Scientist: The target is a SnoaL-like domain-containing protein from Xylariaceae: MPAPTRTELLEAAKGFCDSFAQKRSLDEILSHFSPGGEAGKEKKNDIIVLEHGLPRLAPFLGREFRGLEGAREYFETVGRYLSYEDMRFVEYVADADGEGEGEGGKVVARGKARFTWTETSQSWDETFVYVLQFDECVKLTRYEVWADSGAAYLAARGELAGAKA

The starting binder is a nanobody, numbered sequentially rather than by an antibody scheme: EVQLVESGGGLVQAGGSLRLSCVASGITVSTGLLAWYRQPPGNERDWVATISGDHITYADSVKGRFTVSRDNAKNTLYLQMNSLEPEDTATYYCWDYRNGIWGQGTLVTVSS

Predicted complex (target, then binder):
Amino acid sequence: MPAPTRTELLEAAKGFCDSFAQKRSLDEILSHFSPGGEAGKEKKNDIIVLEHGLPRLAPFLGREFRGLEGAREYFETVGRYLSYEDMRFVEYVADADGEGEGEGGKVVARGKARFTWTETSQSWDETFVYVLQFDECVKLTRYEVWADSGAAYLAARGELAGAKA
Amino acid sequence: EVQLVESGGGLVQAGGSLRLSCVASGITVSTGLLAWYRQPPGNERDWVATISGDHITYADSVKGRFTVSRDNAKNTLYLQMNSLEPEDTATYYCWDYRNGIWGQGTLVTVSS
Repeated sequence: MPAPTRTELLEAAKGFCDSFAQKRSLDEILSHFSPGGEAGKEKKNDIIVLEHGLPRLAPFLGREFRGLEGAREYFETVGRYLSYEDMRFVEYVADADGEGEGEGGKVVARGKARFTWTETSQSWDETFVYVLQFDECVKLTRYEVWADSGAAYLAARGELAGAKA
Repeated sequence: EVQLVESGGGLVQAGGSLRLSCVASGITVSTGLLAWYRQPPGNERDWVATISGDHITYADSVKGRFTVSRDNAKNTLYLQMNSLEPEDTATYYCWDYRNGIWGQGTLVTVSS
């Protein structure tokens, strides 16, 4: 029952971020999330995945994806519309002082990648942020993303063509 | 010119069903990234469901009651609404993410 150390939080955050950056299988990416309780168990930390932005700008924005099923749906939805290359994480900031019981701590990760809206083939370079919240077993219970929703919106519409000039 | 036209709204008793249609022109529904939204009276538009290819997602408030489908030959998106509740009263819109276009909406009123 000891709270995770800063080093343990950073290792877990890097493991998750690298699994996504290296395009590991969806099952491997989801293995970083809290497995949830079995039937008949009372304590559970529902997983929440949320990419911030107005829902009408892209189908993966502005709504909560709950549980392992929701997390799977989030990654499948993003992968349907976006591809990426040269993803790397350039900064991690850990807070091992959890805000309440059952919380293991938080890590903020700053990443960079080139994203492409696959259907229009329009691409942009982006810096994005993850806020990762962990349980006492150093498994993800909350994954929040802030990214360039404006670029995604324009790319989906085919309106980034001017950027090539 | 891209146009989306919703229809099928009306007055229905709680527990009833309606099927809404969104007929598209200038885009292809079978390959589109499309959604249903609704705007309750005096409120903002709320997301209802999104369809892309065979992948469909629903807002929690409508799961199990609403079903999205397409008819590719008619270039039409549907929303089948079952077990309607008064809280489902709204103007329903279809939305095309790719072109940023709304339809004009169709009003659904669910009476208790």

Colleague: The structures and binding outcomes here are all computer predictions, with nothing measured.

Scientist: The first step changes the binder's arginine 98 to leucine, in CDR3. What happens?

Colleague: Predicted affinity is lower, so the starting design remains our template. Arg98 forms a salt bridge with the target's Glu119, which uncharged leucine cannot do. That loss is a plausible cause, though the variant cannot be placed reliably on the target.

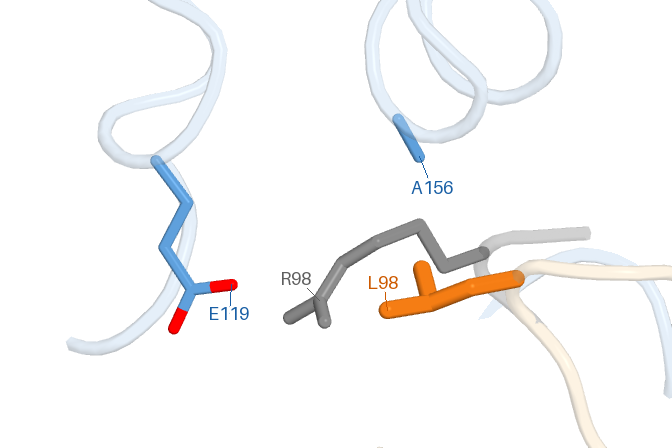
Arginine 98 to leucine near the target's Glu119 and Ala156, with the old side chain gray, the new one orange and target residues blue. These views use one predicted model apiece and draw its polar contacts as dashes; a bond that most other predictions lack is treated as absent in the text.

Scientist: What about glycine 100 to aspartate, in the same loop?

Colleague: That is expected to reduce affinity. Gly100 only grazes the target's Tyr153 and Arg157. An acid might seem a natural partner for that arginine, but there is no dependable structure showing such a pair. The spot may have little room for a side chain, or the loop may need glycine's flexibility.

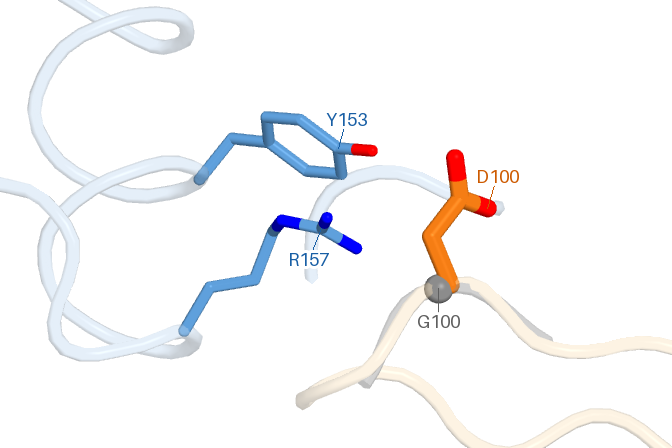
Glycine 100 to aspartate, overlaid on the template's pose, with the target's Tyr153 and Arg157.

Scientist: And tyrosine 97 to histidine, also in CDR3?

Colleague: It is predicted to diminish binding. Tyr97 lies against a continuous stretch of the target: Arg56, Leu57, Ala58 and Pro59. Histidine's placement is uncertain, but its smaller, more polar ring probably covers that surface less well.

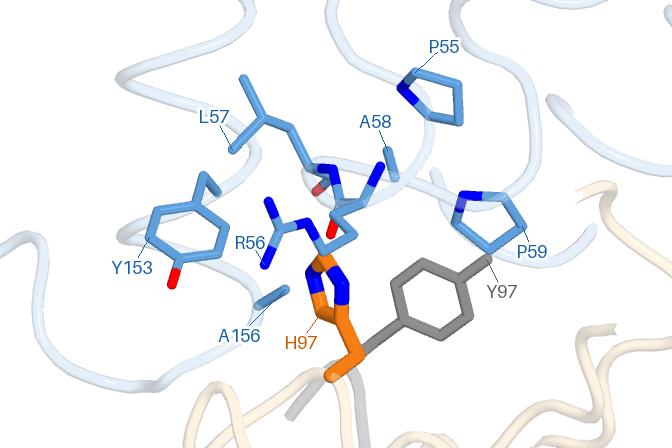
Tyrosine 97 to histidine beside the target's Pro55 to Pro59, Tyr153 and Ala156.

Scientist: In CDR2, how does threonine 57 to glutamine fare?

Colleague: Predicted affinity is higher, and this becomes the template. Thr57 hydrogen-bonds to the target's Arg63 and rests against Glu73. Gln57 keeps both contacts and adds hydrogen bonds to the target's Glu73 and Thr77. Its longer reach and its amide, which both donates and accepts hydrogen bonds, seem to suit this mixed polar patch.

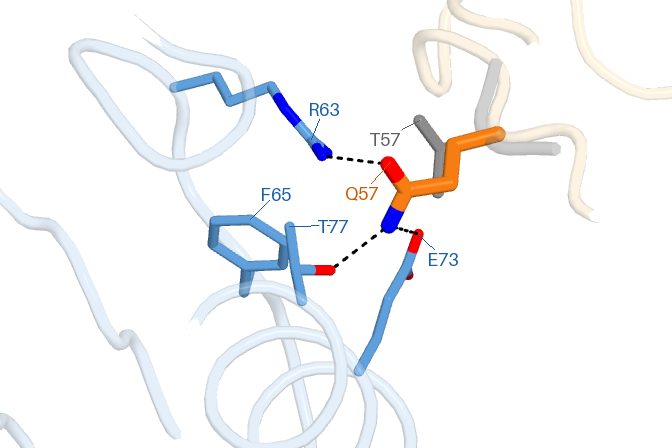
Threonine 57 to glutamine among the target's Arg63, Phe65, Glu73 and Thr77.

Scientist: With Gln57 in place, what does glycine 100 to arginine do?

Colleague: It is expected to reduce affinity, so glycine stays. Where Gly100 just brushes the target's Arg157, Arg100 presses against Tyr153 and Arg157, bringing two positive charges together. The binder's framework also suffers: Tyr37 loses its packing and backbone hydrogen bond with the target's Pro55, and Trp102 loses contact with the target's Arg56. Repulsion may contribute, but since both charges fare poorly here, size or backbone flexibility may matter more.

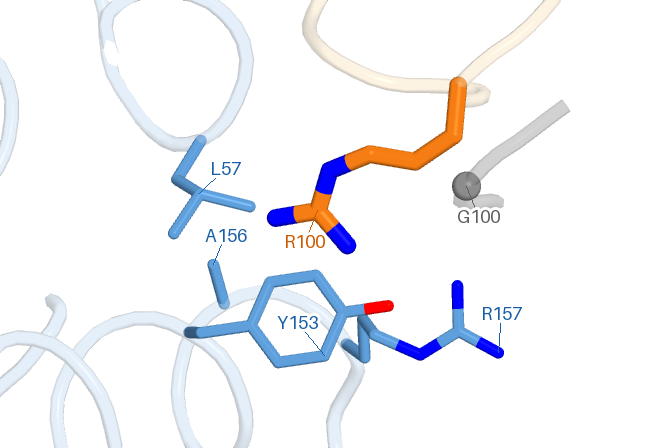
Glycine 100 to arginine with the target's Leu57, Tyr153, Ala156 and Arg157.

Scientist: Next door, what about asparagine 99 to arginine?

Colleague: Predicted affinity is essentially unchanged, and the template keeps Asn99. Either residue makes a backbone hydrogen bond to the target's Arg157, which may be why the side chain matters little. The binder's Ser52 gains a backbone hydrogen bond to the target's Arg80, without evident benefit.

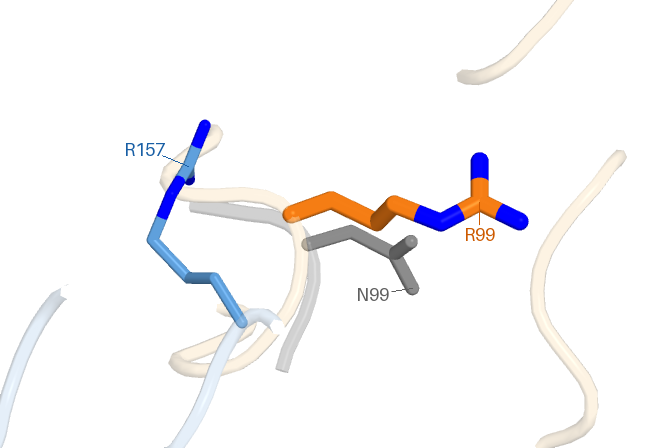
Asparagine 99 to arginine beside the target's Arg157.

Scientist: The next step is serine 52 to leucine, in CDR2.

Colleague: That is predicted to diminish binding. In the template, Ser52 makes only glancing contact with the target's Arg80 and Tyr81. No trustworthy arrangement emerges for leucine, so it is only an inference that a bulky, nonpolar group sits badly beside their polar ends.

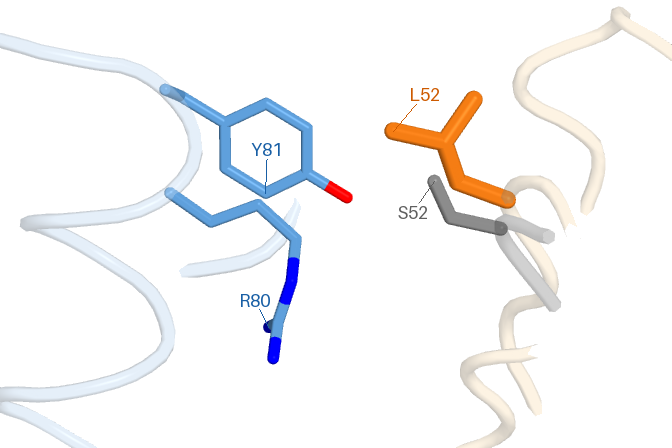
Serine 52 to leucine near the target's Arg80 and Tyr81.

Scientist: What comes of tyrosine 97 to tryptophan?

Colleague: Predicted affinity is much lower. Tyrosine's fit along the target's Arg56 to Pro59 gives way to a complex too uncertain to read. Tryptophan may be too wide, and together with histidine it suggests that an aromatic ring alone is insufficient.

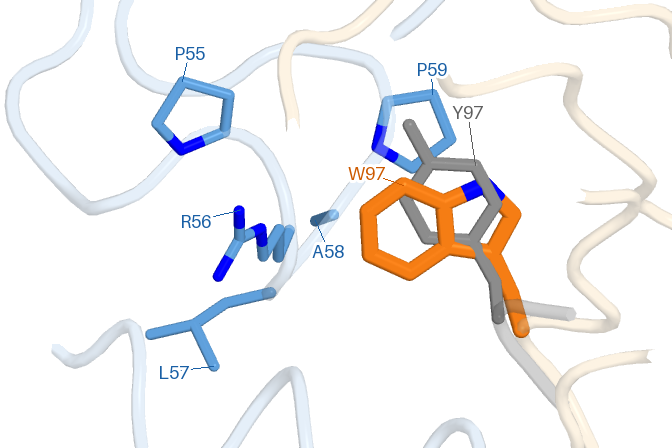
Tyrosine 97 to tryptophan alongside the target's Pro55 to Pro59.

Scientist: And glutamine 57 to phenylalanine?

Colleague: It is expected to reduce affinity sharply. Phenylalanine's side chain cannot replace the hydrogen bonds from Gln57 to the target's Arg63, Glu73 and Thr77. Its own contacts are unresolved, but losing that network is a likely cause.

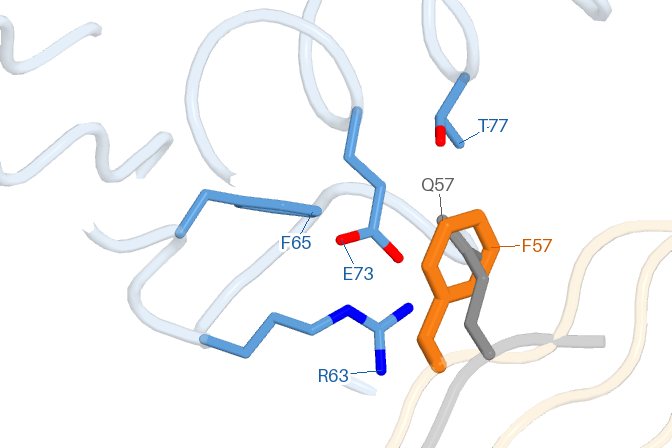
Glutamine 57 to phenylalanine with the target's Arg63, Phe65, Glu73 and Thr77.

Scientist: How about serine 52 to valine?

Colleague: This is predicted to diminish binding greatly. Serine's light touch on the target's Arg80 and Tyr81 has no reliably modelled counterpart with valine. Since valine is smaller than leucine, bulk alone seems a poor explanation. Both are nonpolar, and valine's branching next to the backbone may add strain.

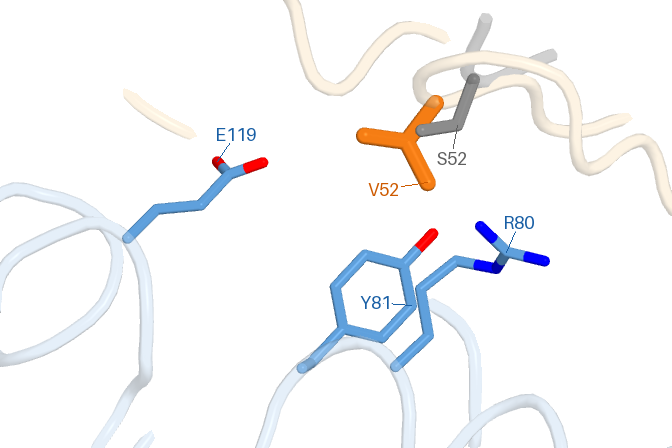
Serine 52 to valine near the target's Arg80, Tyr81 and Glu119.

Scientist: And serine 52 to aspartate?

Colleague: Predicted affinity is much higher, and Asp52 joins Gln57 in the template. Where serine hardly engages, aspartate forms a salt bridge and a backbone hydrogen bond with the target's Arg80, and both hydrogen-bonds to and leans on Tyr81. A short, negatively charged side chain appears to give these residues the partner that leucine and valine cannot.

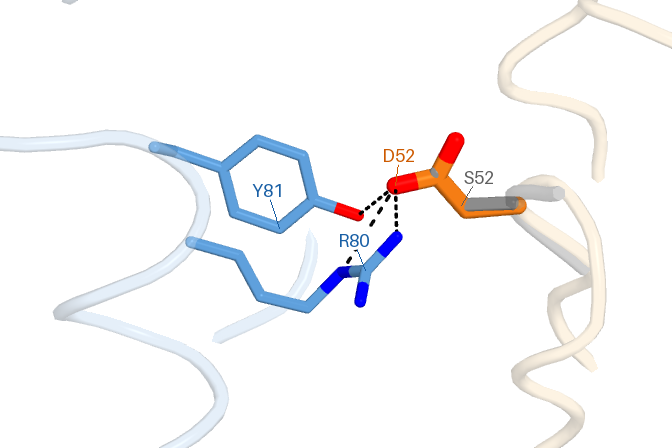
Serine 52 to aspartate beside the target's Arg80 and Tyr81.

Scientist: In CDR1, what does leucine 33 to tyrosine do?

Colleague: It is expected to reduce affinity substantially, so leucine stays. Leu33 nestles against the target's Pro59 and Tyr81, whose rings offer nonpolar surface. The variant's binding geometry is unclear, but a longer, rigid tyrosine may crowd that space.

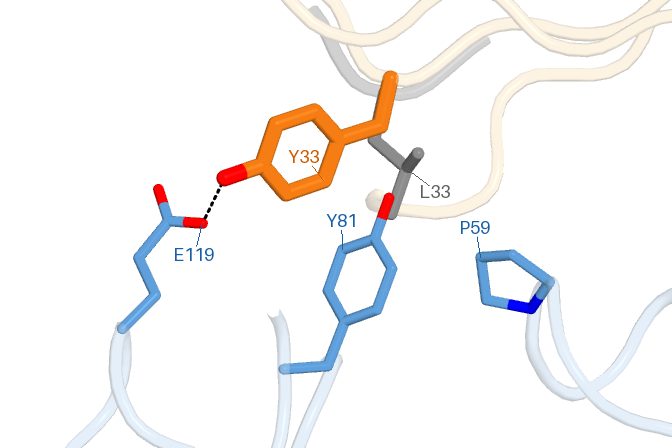
Leucine 33 to tyrosine with the target's Pro59, Tyr81 and Glu119.

Scientist: Back in CDR2, what about histidine 55 to phenylalanine?

Colleague: That is predicted to boost binding, and the template takes on Phe55. His55 hydrogen-bonds to the target's Arg80 and lies against it. Phenylalanine gives up the bond but covers both Thr77 and Arg80. Elsewhere, the binder's Asp60 loses a salt bridge with the target's Arg66, and the binder's Arg98 loses packing against Glu119 while keeping its salt bridge. The broader contact of the ring apparently outweighs those losses.

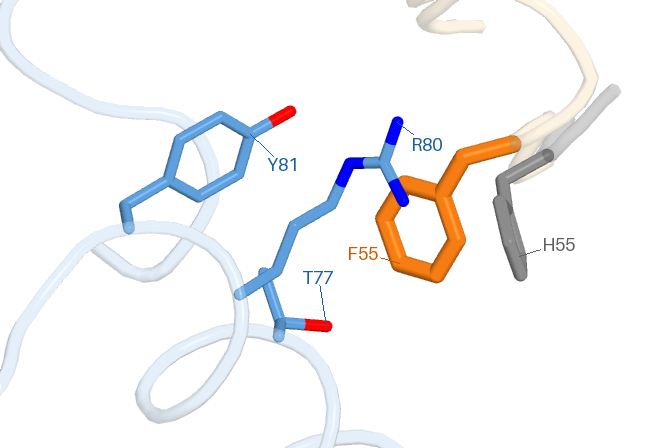
Histidine 55 to phenylalanine near the target's Thr77, Arg80 and Tyr81.

Scientist: From there, how does phenylalanine 55 to glutamine compare?

Colleague: Predicted affinity is lower. Gln55 still rests on the target's Arg80 but no longer on Thr77. A flexible polar chain probably covers this face of the helix less well than a flat ring.

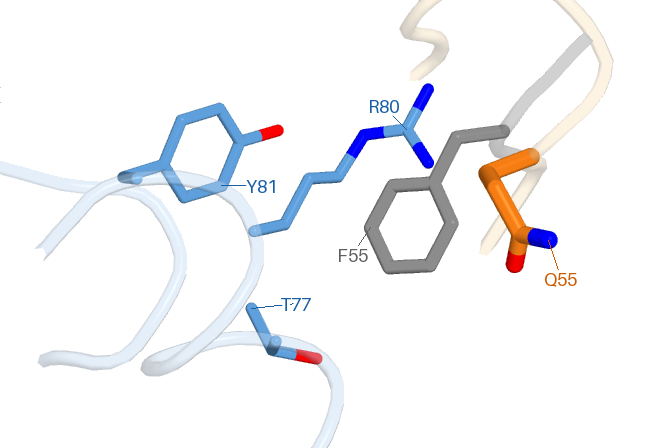
Phenylalanine 55 to glutamine with the target's Thr77, Arg80 and Tyr81.

Scientist: And phenylalanine 55 to serine?

Colleague: It is predicted to diminish binding markedly. Serine loses the contact with the target's Thr77 and scarcely reaches Arg80. The binder's Gln57 also loses its hydrogen bond to the target's Glu73, and Tyr97 its packing against the target's Leu57. This suggests that a large ring at 55 also helps seat the rest of the interface.

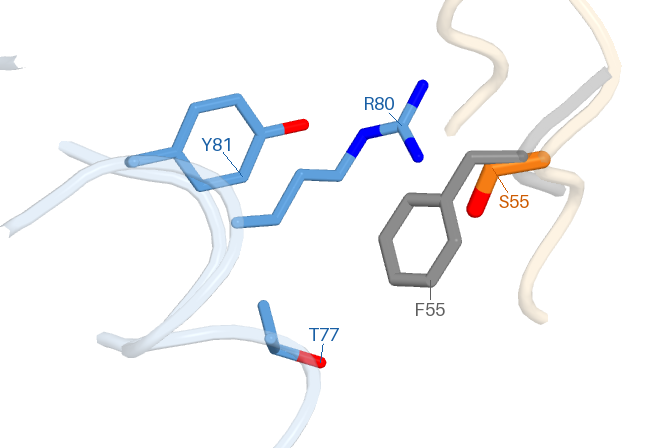
Phenylalanine 55 to serine beside the target's Thr77, Arg80 and Tyr81.

Scientist: What happens with tyrosine 97 to threonine?

Colleague: Predicted affinity is far lower, and the template keeps tyrosine. Instead of lying along the target's Arg56 to Pro59, Thr97 only skims Arg56, Leu57, Tyr153 and Arg157. The binder's Arg98 gains a backbone hydrogen bond to the target's Arg157, which seemingly cannot make up for the lost packing.

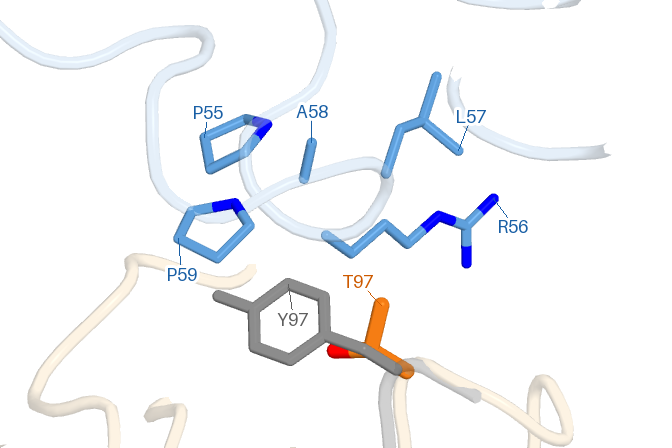
Tyrosine 97 to threonine alongside the target's Pro55 to Pro59.

Scientist: Which design comes out best overall?

Colleague: The one combining threonine 57 to glutamine, serine 52 to aspartate and histidine 55 to phenylalanine, all in CDR2. Its predicted affinity is much higher than the starting design's, and its interface is modelled with confidence.

Its sequence is: EVQLVESGGGLVQAGGSLRLSCVASGITVSTGLLAWYRQPPGNERDWVATIDGDFIQYADSVKGRFTVSRDNAKNTLYLQMNSLEPEDTATYYCWDYRNGIWGQGTLVTVSS

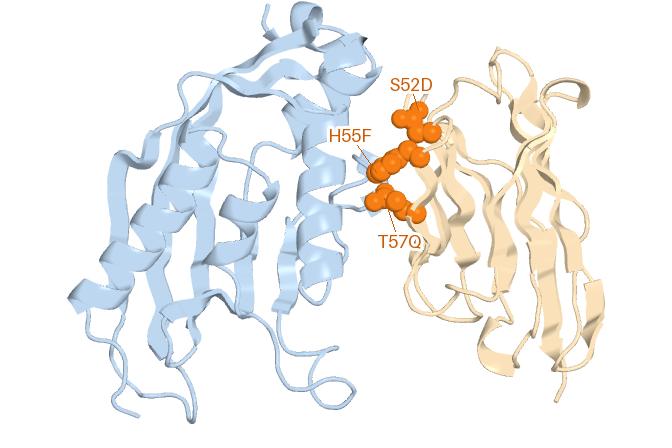
The whole final complex, with the target pale blue, the binder pale orange and the side chains that differ from the start as orange spheres.

Scientist: So what does this target want from a binder?

Colleague: The predictions favor a CDR2 matched to the target's helix around Glu73 to Tyr81. That means a short acid at 52 for Arg80 and Tyr81, a nonpolar ring at 55 across Thr77 and Arg80, and a long amide at 57 linking Glu73 and Thr77 with Arg63 in a nearby loop.

They also favor keeping the binder's Tyr97 along the target's Arg56 to Pro59, Leu33 against Pro59 and Tyr81, and Arg98 paired with Glu119. Position 99 contacts the target's Arg157 through a backbone hydrogen bond and accepts asparagine or arginine. The framework's Tyr37, Trp47 and Trp102, with CDR3's Trp95, add contacts around the target's Pro55, Arg56 and Arg63, though no step tests them.

The predictions disfavor leucine or valine at 52, phenylalanine at 57, glutamine and especially serine in place of the ring at 55, tyrosine at 33 and leucine at 98. They also argue against a charged side chain of either sign at 100, and against trading Tyr97 for the smaller histidine or threonine or the larger tryptophan.